Client: The target is a DUF4440 domain-containing protein from Actinomycetota.

Target sequence: MSRESVEIVRSAVDAWNRRDGPLWTKYAAPDVEWMPAGPAAVEGTVYRGYDEVLSGLESVWQSWDVVFFEESEIRDLDDTVLWLGRLKLRGAASHVELDQEFAVHFVLREGKLVSVHAFLGWRPGLEDAGLPE

Starting binder: MDKKFKKLYNEAKFVFVQTKENLIEENGEDGDDEELRKKTIEEFLEVFSDDAPKVADKIIAKILKYILKKYFDYDDDDDLDDDLLKLIKEKRKK

Structure prediction before any mutation:
Amino acid sequence: MSRESVEIVRSAVDAWNRRDGPLWTKYAAPDVEWMPAGPAAVEGTVYRGYDEVLSGLESVWQSWDVVFFEESEIRDLDDTVLWLGRLKLRGAASHVELDQEFAVHFVLREGKLVSVHAFLGWRPGLEDAGLPE
Amino acid sequence: MDKKFKKLYNEAKFVFVQTKENLIEENGEDGDDEELRKKTIEEFLEVFSDDAPKVADKIIAKILKYILKKYFDYDDDDDLDDDLLKLIKEKRKK
């Protein structure tokens, strides 16, 4: 049943937009892995488990005055969900504003997020999910 | 490192990586590394220098030097700072 998975993903993204880390972890398994996008991805960063994920989320929220994930489209892929949208950012120090196509490939198991893989752009997310352009 | 500088550096890194990924998407992954580097620097400066006019040219040059070393495996060469400063001044004249 994949419709519940989409609702879980939407709730998790809403928690992220509210900057509510503890709420976000309620949708995730204790061994969840988060692979962030951007410079952290180039460095091979993976946050594993609640403590590391919460620490990574706090780091993002401290760096950016605005962090907002705007949904454009969601793809229900049975065992996974591909979220396609836009990431809106504003730098706390530089005041640079960014509005970037953004994708997150979520893997769920027994109604909990076990993998969260974020991408700058829709194409790399579609590719990660095994979908055609 | 200064707290403000670290924040600027982290923000600049994100802008740079975003710019690079967008150029790869537009031009394909088979592009020349030198050409990709040049275009990424130019696009980065278009966004970052214009939106952060209070950041001194030398600070931007230093930030960009660290980014290039991290993501393009550049040598730790002091002449790079002067070259980048020239590019930044050219962009800010417009």

Consultant: All structures and effects discussed here come from computational predictions of the interface, not from measurements.

Client: What does changing the binder's Ala52 to Leu do?

Consultant: It is expected to leave affinity about the same. Either side chain rests against the target's Ser94 from this loop, so the extra bulk finds no new partner. The binder's Tyr71 gains a hydrogen bond to target Glu43, without evident benefit. The starting design remains the template.

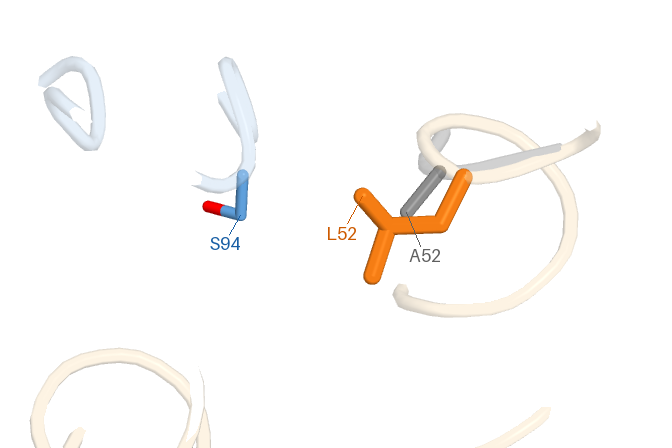
Ala52 to Leu beside target Ser94, with the old side chain gray, the new one orange and the target blue. Dashes in these pictures mark polar contacts in a single prediction; the text counts only contacts that most of the models share.

Client: What about Glu11 to Asp with Ala52 to Lys?

Consultant: This pair is expected to hurt badly, and no reliable binding arrangement emerges. Glu11, on the first helix, hydrogen bonds to the target's Ser94 side chain and the backbone of Ala92, Ala93 and Ser94. The shorter Asp may not reach that loop, though Lys52 could share the blame.

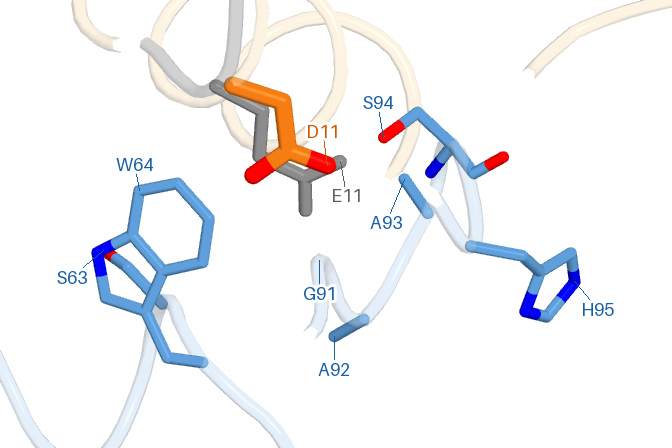
Glu11 to Asp, overlaid on the template's pose, near target Trp64 and Gly91 through His95.

Client: Lys7 to Ile and Glu29 to Gln?

Consultant: Little change in affinity is expected. On the first helix, Ile7 settles against the target's Ala93, which Lys only grazed, while loop position 29 has no lasting contact either way. Neither substitution is kept.

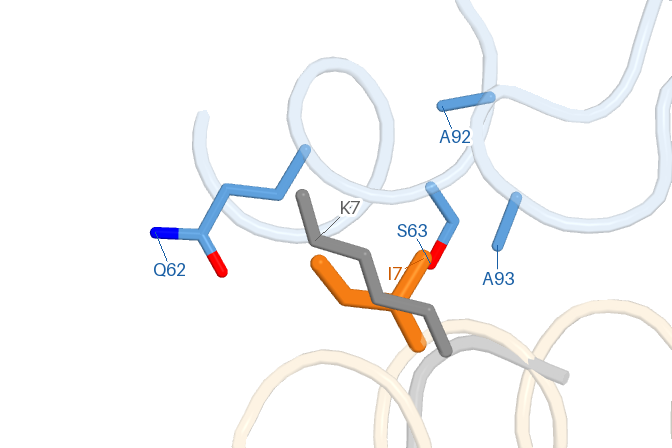
Lys7 to Ile near target Gln62, Ser63, Ala92 and Ala93.

Client: How does Glu11 to Gln with Glu25 to Tyr fare?

Consultant: It is expected to reduce affinity sharply, leaving no dependable complex. Gln keeps Glu's length but lacks the charge that suits backbone NH groups, and Tyr cannot form Glu25's salt bridge with the target's Arg123. Either loss could be responsible.

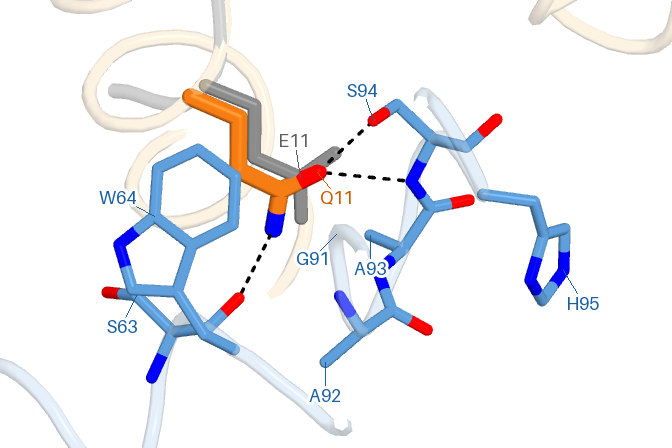
Glu11 to Gln near target Trp64 and Gly91 through His95.

Client: And Glu11 to Tyr with Glu29 to Lys?

Consultant: The mutant is expected to hurt severely and cannot be placed with confidence. Glu29 had no stable contact, so suspicion falls on Tyr11, whose ring is unlikely to reproduce a carboxylate's hydrogen bonds to the target loop.

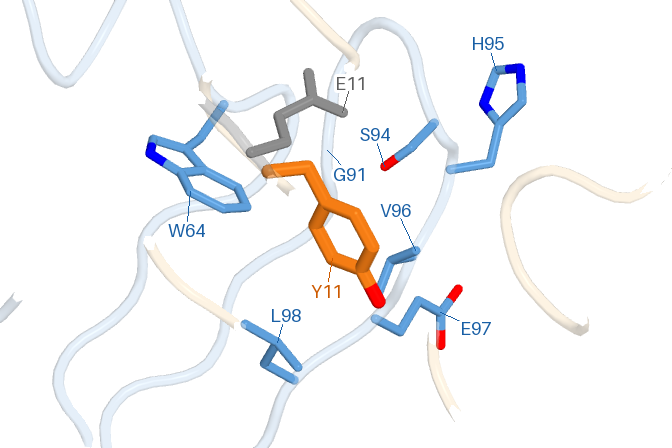
Glu11 to Tyr, overlaid on the template's pose, near target Trp64, Gly91 and Ser94 through Leu98.

Client: Suppose we combine Leu8 to Pro and Lys70 to Glu.

Consultant: That is expected to reduce affinity greatly, with the binding position left uncertain. Pro may distort the helix where Leu8 meets the target's Ala93 and Ser94. On the third helix, Glu70 replaces a salt bridge partner of target Glu43 with a like charge. The two effects cannot be separated.

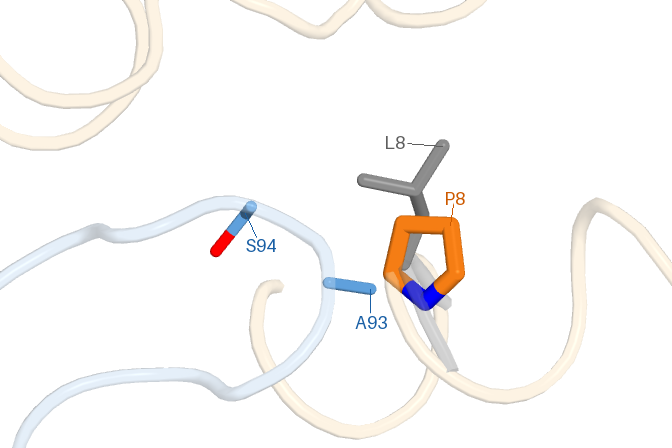
Leu8 to Pro beside target Ala93 and Ser94.

Client: Leu8 to Val alone?

Consultant: Predicted affinity holds about steady. The smaller Val keeps the target's Ala93 but loses Ser94, so Leu's full reach seems unnecessary. The binder's Val15 picks up target Val96, while its Val17 loses target Val42. The template stays unchanged.

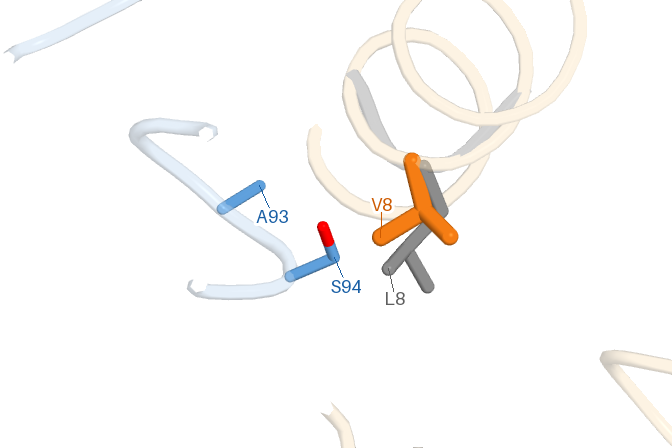
Leu8 to Val beside target Ala93 and Ser94.

Client: What happens with Asp2 to Ser and Asn10 to Pro?

Consultant: Together they are expected to enhance affinity, and this mutant becomes the template. The contacts do not explain why. Neither original residue held the target, Ser2 still does not, and Pro10 only brushes target Ser63 from the first helix. The binder's Tyr71 gains a hydrogen bond to target Glu43, but that also appeared with Ala52 to Leu, to no advantage.

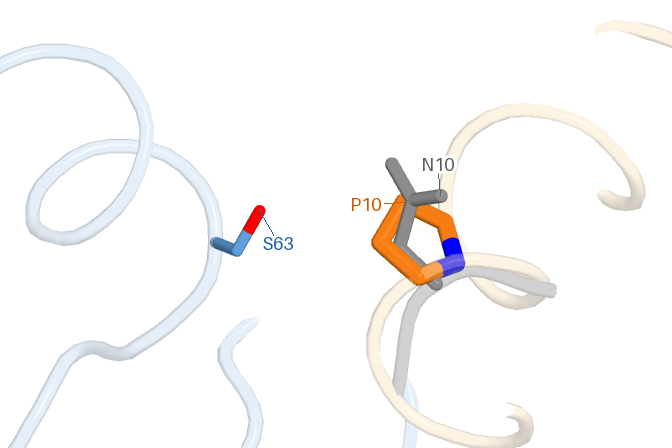
Asn10 to Pro near target Ser63.

Client: Phe14 to Leu?

Consultant: This substitution is expected to hurt drastically, yielding no trustworthy complex. Phe14 extends from the first helix into a hydrophobic pocket formed by the target's Pro39, Trp64, Leu89, Leu98 and Leu120. Leu is also hydrophobic, but probably cannot fill the space as the broad aromatic ring does.

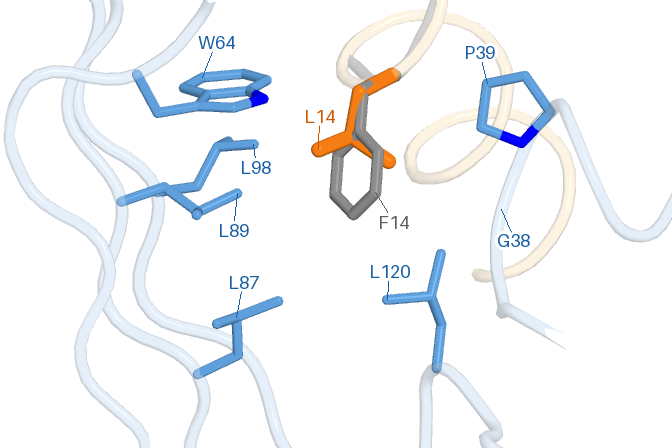
Phe14 to Leu among target Gly38, Pro39, Trp64, Leu87, Leu89, Leu98 and Leu120.

Client: How about Gln18 to Met?

Consultant: Met is expected to help, and it joins the template. Both residues lie against the target's Leu98 and Gln100, one helical turn beyond the binder's Phe14. With the partners unchanged, the likely explanation is that a flexible, nonpolar side chain suits Leu98 better than an amide does.

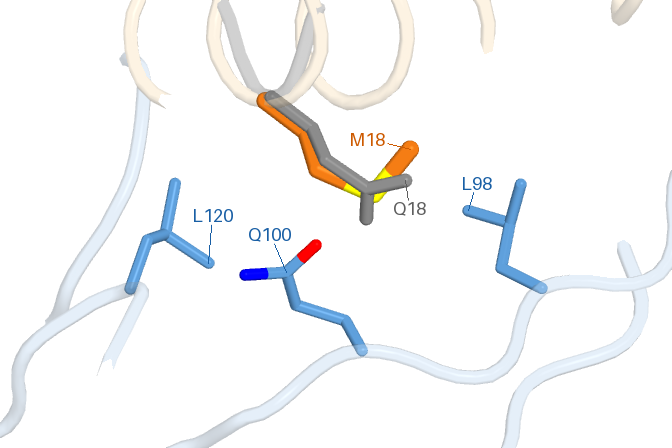
Gln18 to Met near target Leu98, Gln100 and Leu120.

Client: Lys13 to Arg together with Phe48 to Leu?

Consultant: They are expected to reduce affinity substantially. Arg13 still touches the target's Pro39 but loses the salt bridge to Glu43. On the second helix, Leu48 gives up Phe's contacts with target Ser94 and Val96. The binder shifts, and its Phe14 and Asp51 lose target Leu98 and Val96, respectively. The missing ring is a plausible cause, but neither substitution is isolated.

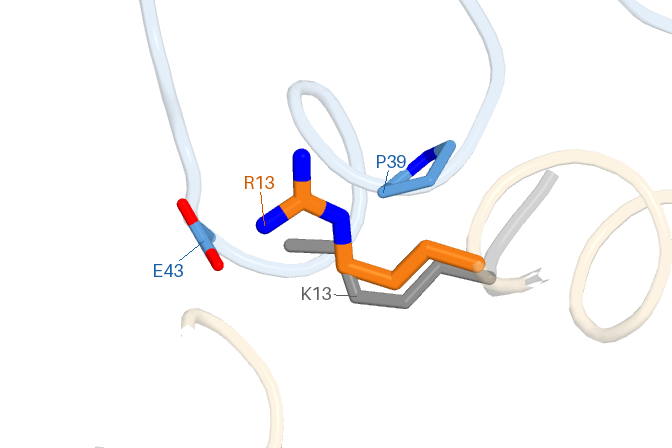
Lys13 to Arg near target Pro39 and Glu43.

Client: What do Glu21 to Met and Asn22 to Ile do?

Consultant: The combination is expected to hurt. Further along the first helix, position 21 only skims the target's Leu120 with either residue. Ile22 touches target Gln100 but cannot make Asn's hydrogen bond to it. That loss may outweigh the new contact between the binder's Met18 and target Leu120.

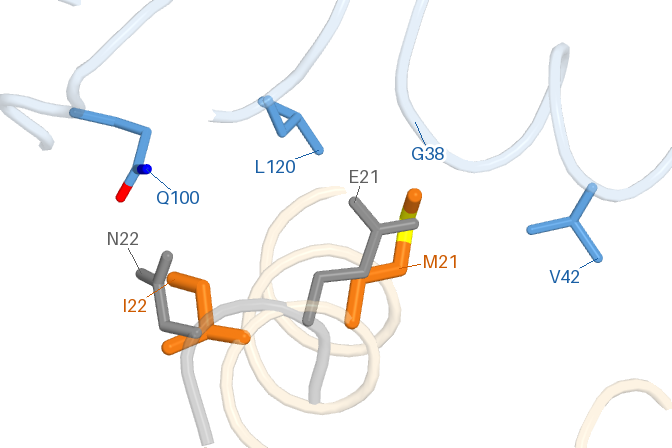
Glu21 to Met and Asn22 to Ile near target Gly38, Val42, Gln100 and Leu120.

Client: And Asn22 to Asp by itself?

Consultant: It is expected to reduce affinity steeply, and no convincing docking arrangement remains. Asp is about Asn's size, but is charged and cannot donate a hydrogen bond. This suggests that the target's Gln100 prefers a neutral amide partner here.

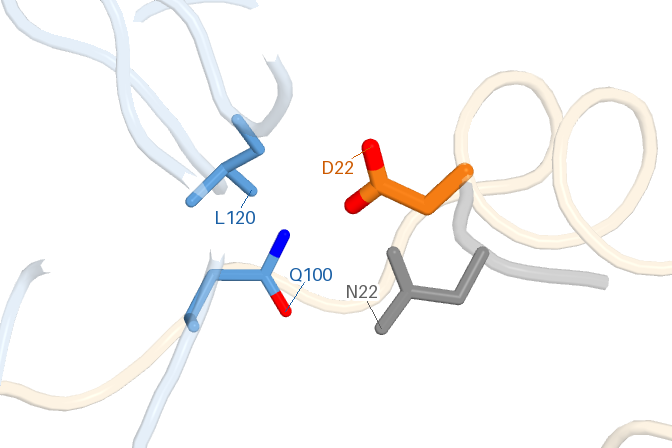
Asn22 to Asp, overlaid on the template's pose, near target Gln100 and Leu120.

Client: Phe14 to Val with Asn22 to Gln?

Consultant: These are expected to hurt considerably. The binder sits differently: Val14 meets the target's Leu98, Gln100 and Leu120, having left Pro39, Trp64 and Leu89. Gln22 loses the bond to target Gln100 and only grazes Pro39, Ala40 and Glu43. Given the result with Leu14, losing the ring may be enough to explain this.

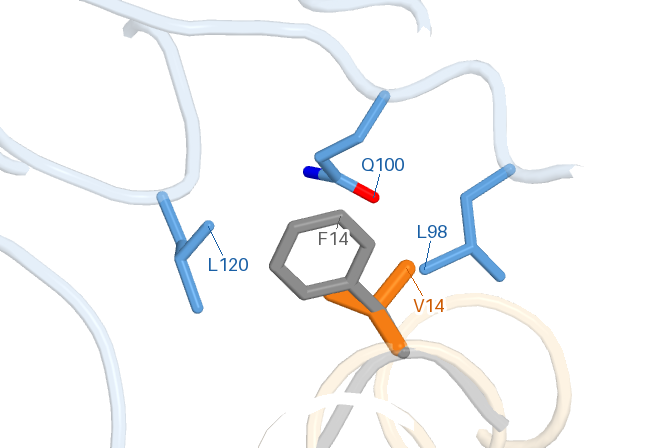
Phe14 to Val near target Leu98, Gln100 and Leu120, with the old binder overlaid on the new pose.

Client: What about Glu11 to Asp with Asp51 to Tyr?

Consultant: This mutant is expected to reduce affinity heavily and has no well-defined placement. Tyr adds bulk where Asp51, on the second helix, touches the target's Val96. Still, every mutant replacing Glu11 has fared this way despite different companions, which points to its hydrogen bonds with the target loop.

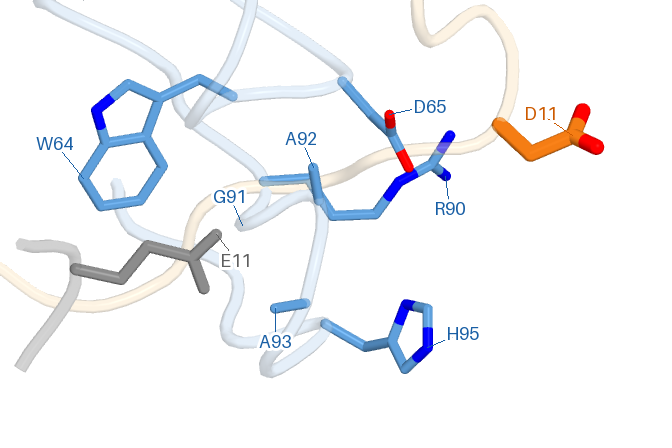
Glu11 to Asp, overlaid on the template's pose, near target Trp64, Asp65, Arg90 through Ala93 and His95.

Client: Lys13 to Ala and Tyr71 to Asp?

Consultant: The pair is expected to enhance affinity, so both enter the template. Ala13 keeps the target's Pro39 but gives up the salt bridge to Glu43. On the third helix, Asp71 drops Tyr's contacts with target Val42 and Glu43. Meanwhile, the binder's Phe14 gains target Gly38, its Val17 regains target Val42, and its Asp51 hydrogen bonds to the backbone of target Glu97. Smaller side chains may let the binder seat better, though neither substitution can take sole credit.

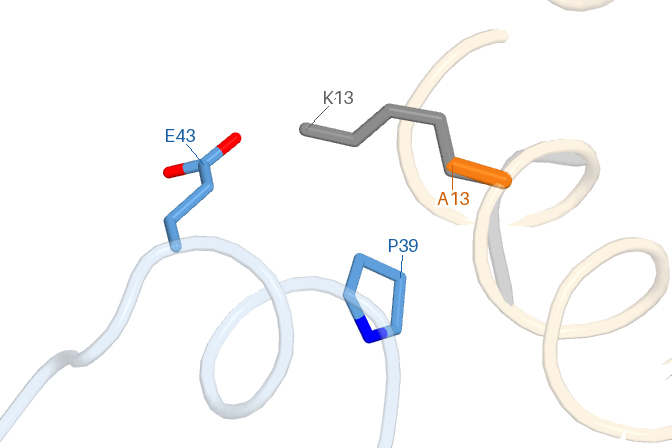
Lys13 to Ala near target Pro39 and Glu43.

Client: Does Leu64 to Ala matter?

Consultant: It is expected to hurt. Neither residue has a lasting target contact from this third-helix position, yet the binder's Asp51 loses its bond to the backbone of target Glu97. Leu64 may support the binder's own fold, so it stays.

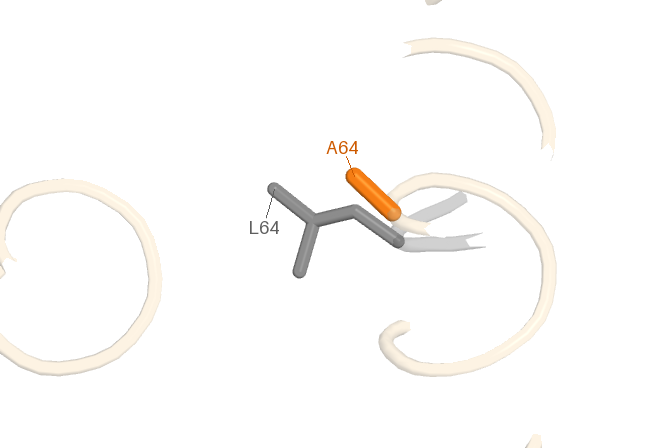
Leu64 to Ala, with no target residue close enough to be drawn.

Client: Val55 to Glu with Asp76 to Asn?

Consultant: No appreciable change in affinity is expected. Position 55, on the third helix, and position 76, in a loop, make no sustained target contact before or after. Neither substitution is carried forward.

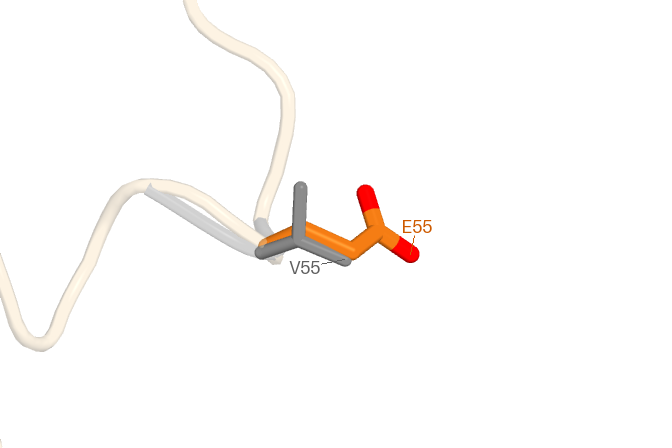
Val55 to Glu, with no target residue close enough to be drawn.

Client: Which design is best overall?

Consultant: The template carrying Asp2 to Ser, Asn10 to Pro, Lys13 to Ala, Gln18 to Met and Tyr71 to Asp. It is expected to enhance affinity greatly over the start, and its interface is predicted with confidence.

Final sequence: MSKKFKKLYPEAAFVFVMTKENLIEENGEDGDDEELRKKTIEEFLEVFSDDAPKVADKIIAKILKYILKKDFDYDDDDDLDDDLLKLIKEKRKK

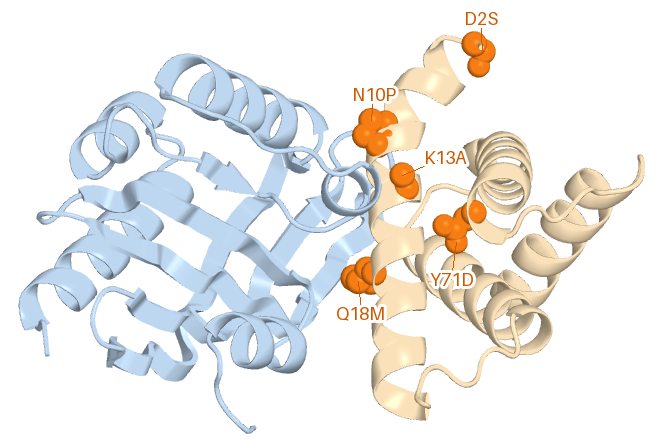
The final complex, with the target pale blue, the binder pale orange and the side chains that differ from the start as orange spheres.

Client: What does this target want from a binder?

Consultant: The predictions favor a first helix with aromatic Phe14 in the target's hydrophobic pocket and nonpolar Met18 against target Leu98. They favor Asn22 as a neutral partner for target Gln100, and Glu11 as a long carboxylate reaching the target's Ala92 to Ser94 loop, although Glu11 is never changed alone. With less certainty, they favor keeping Glu25 paired with target Arg123, Phe48 and Asp51 against target Val96, and Leu64 as structural support.

Binder contacts with target Glu43 appear dispensable, and position 8 tolerates Leu or Val. The predictions argue against shrinking Phe14, putting a negative charge at position 22, or altering Glu11's length or charge.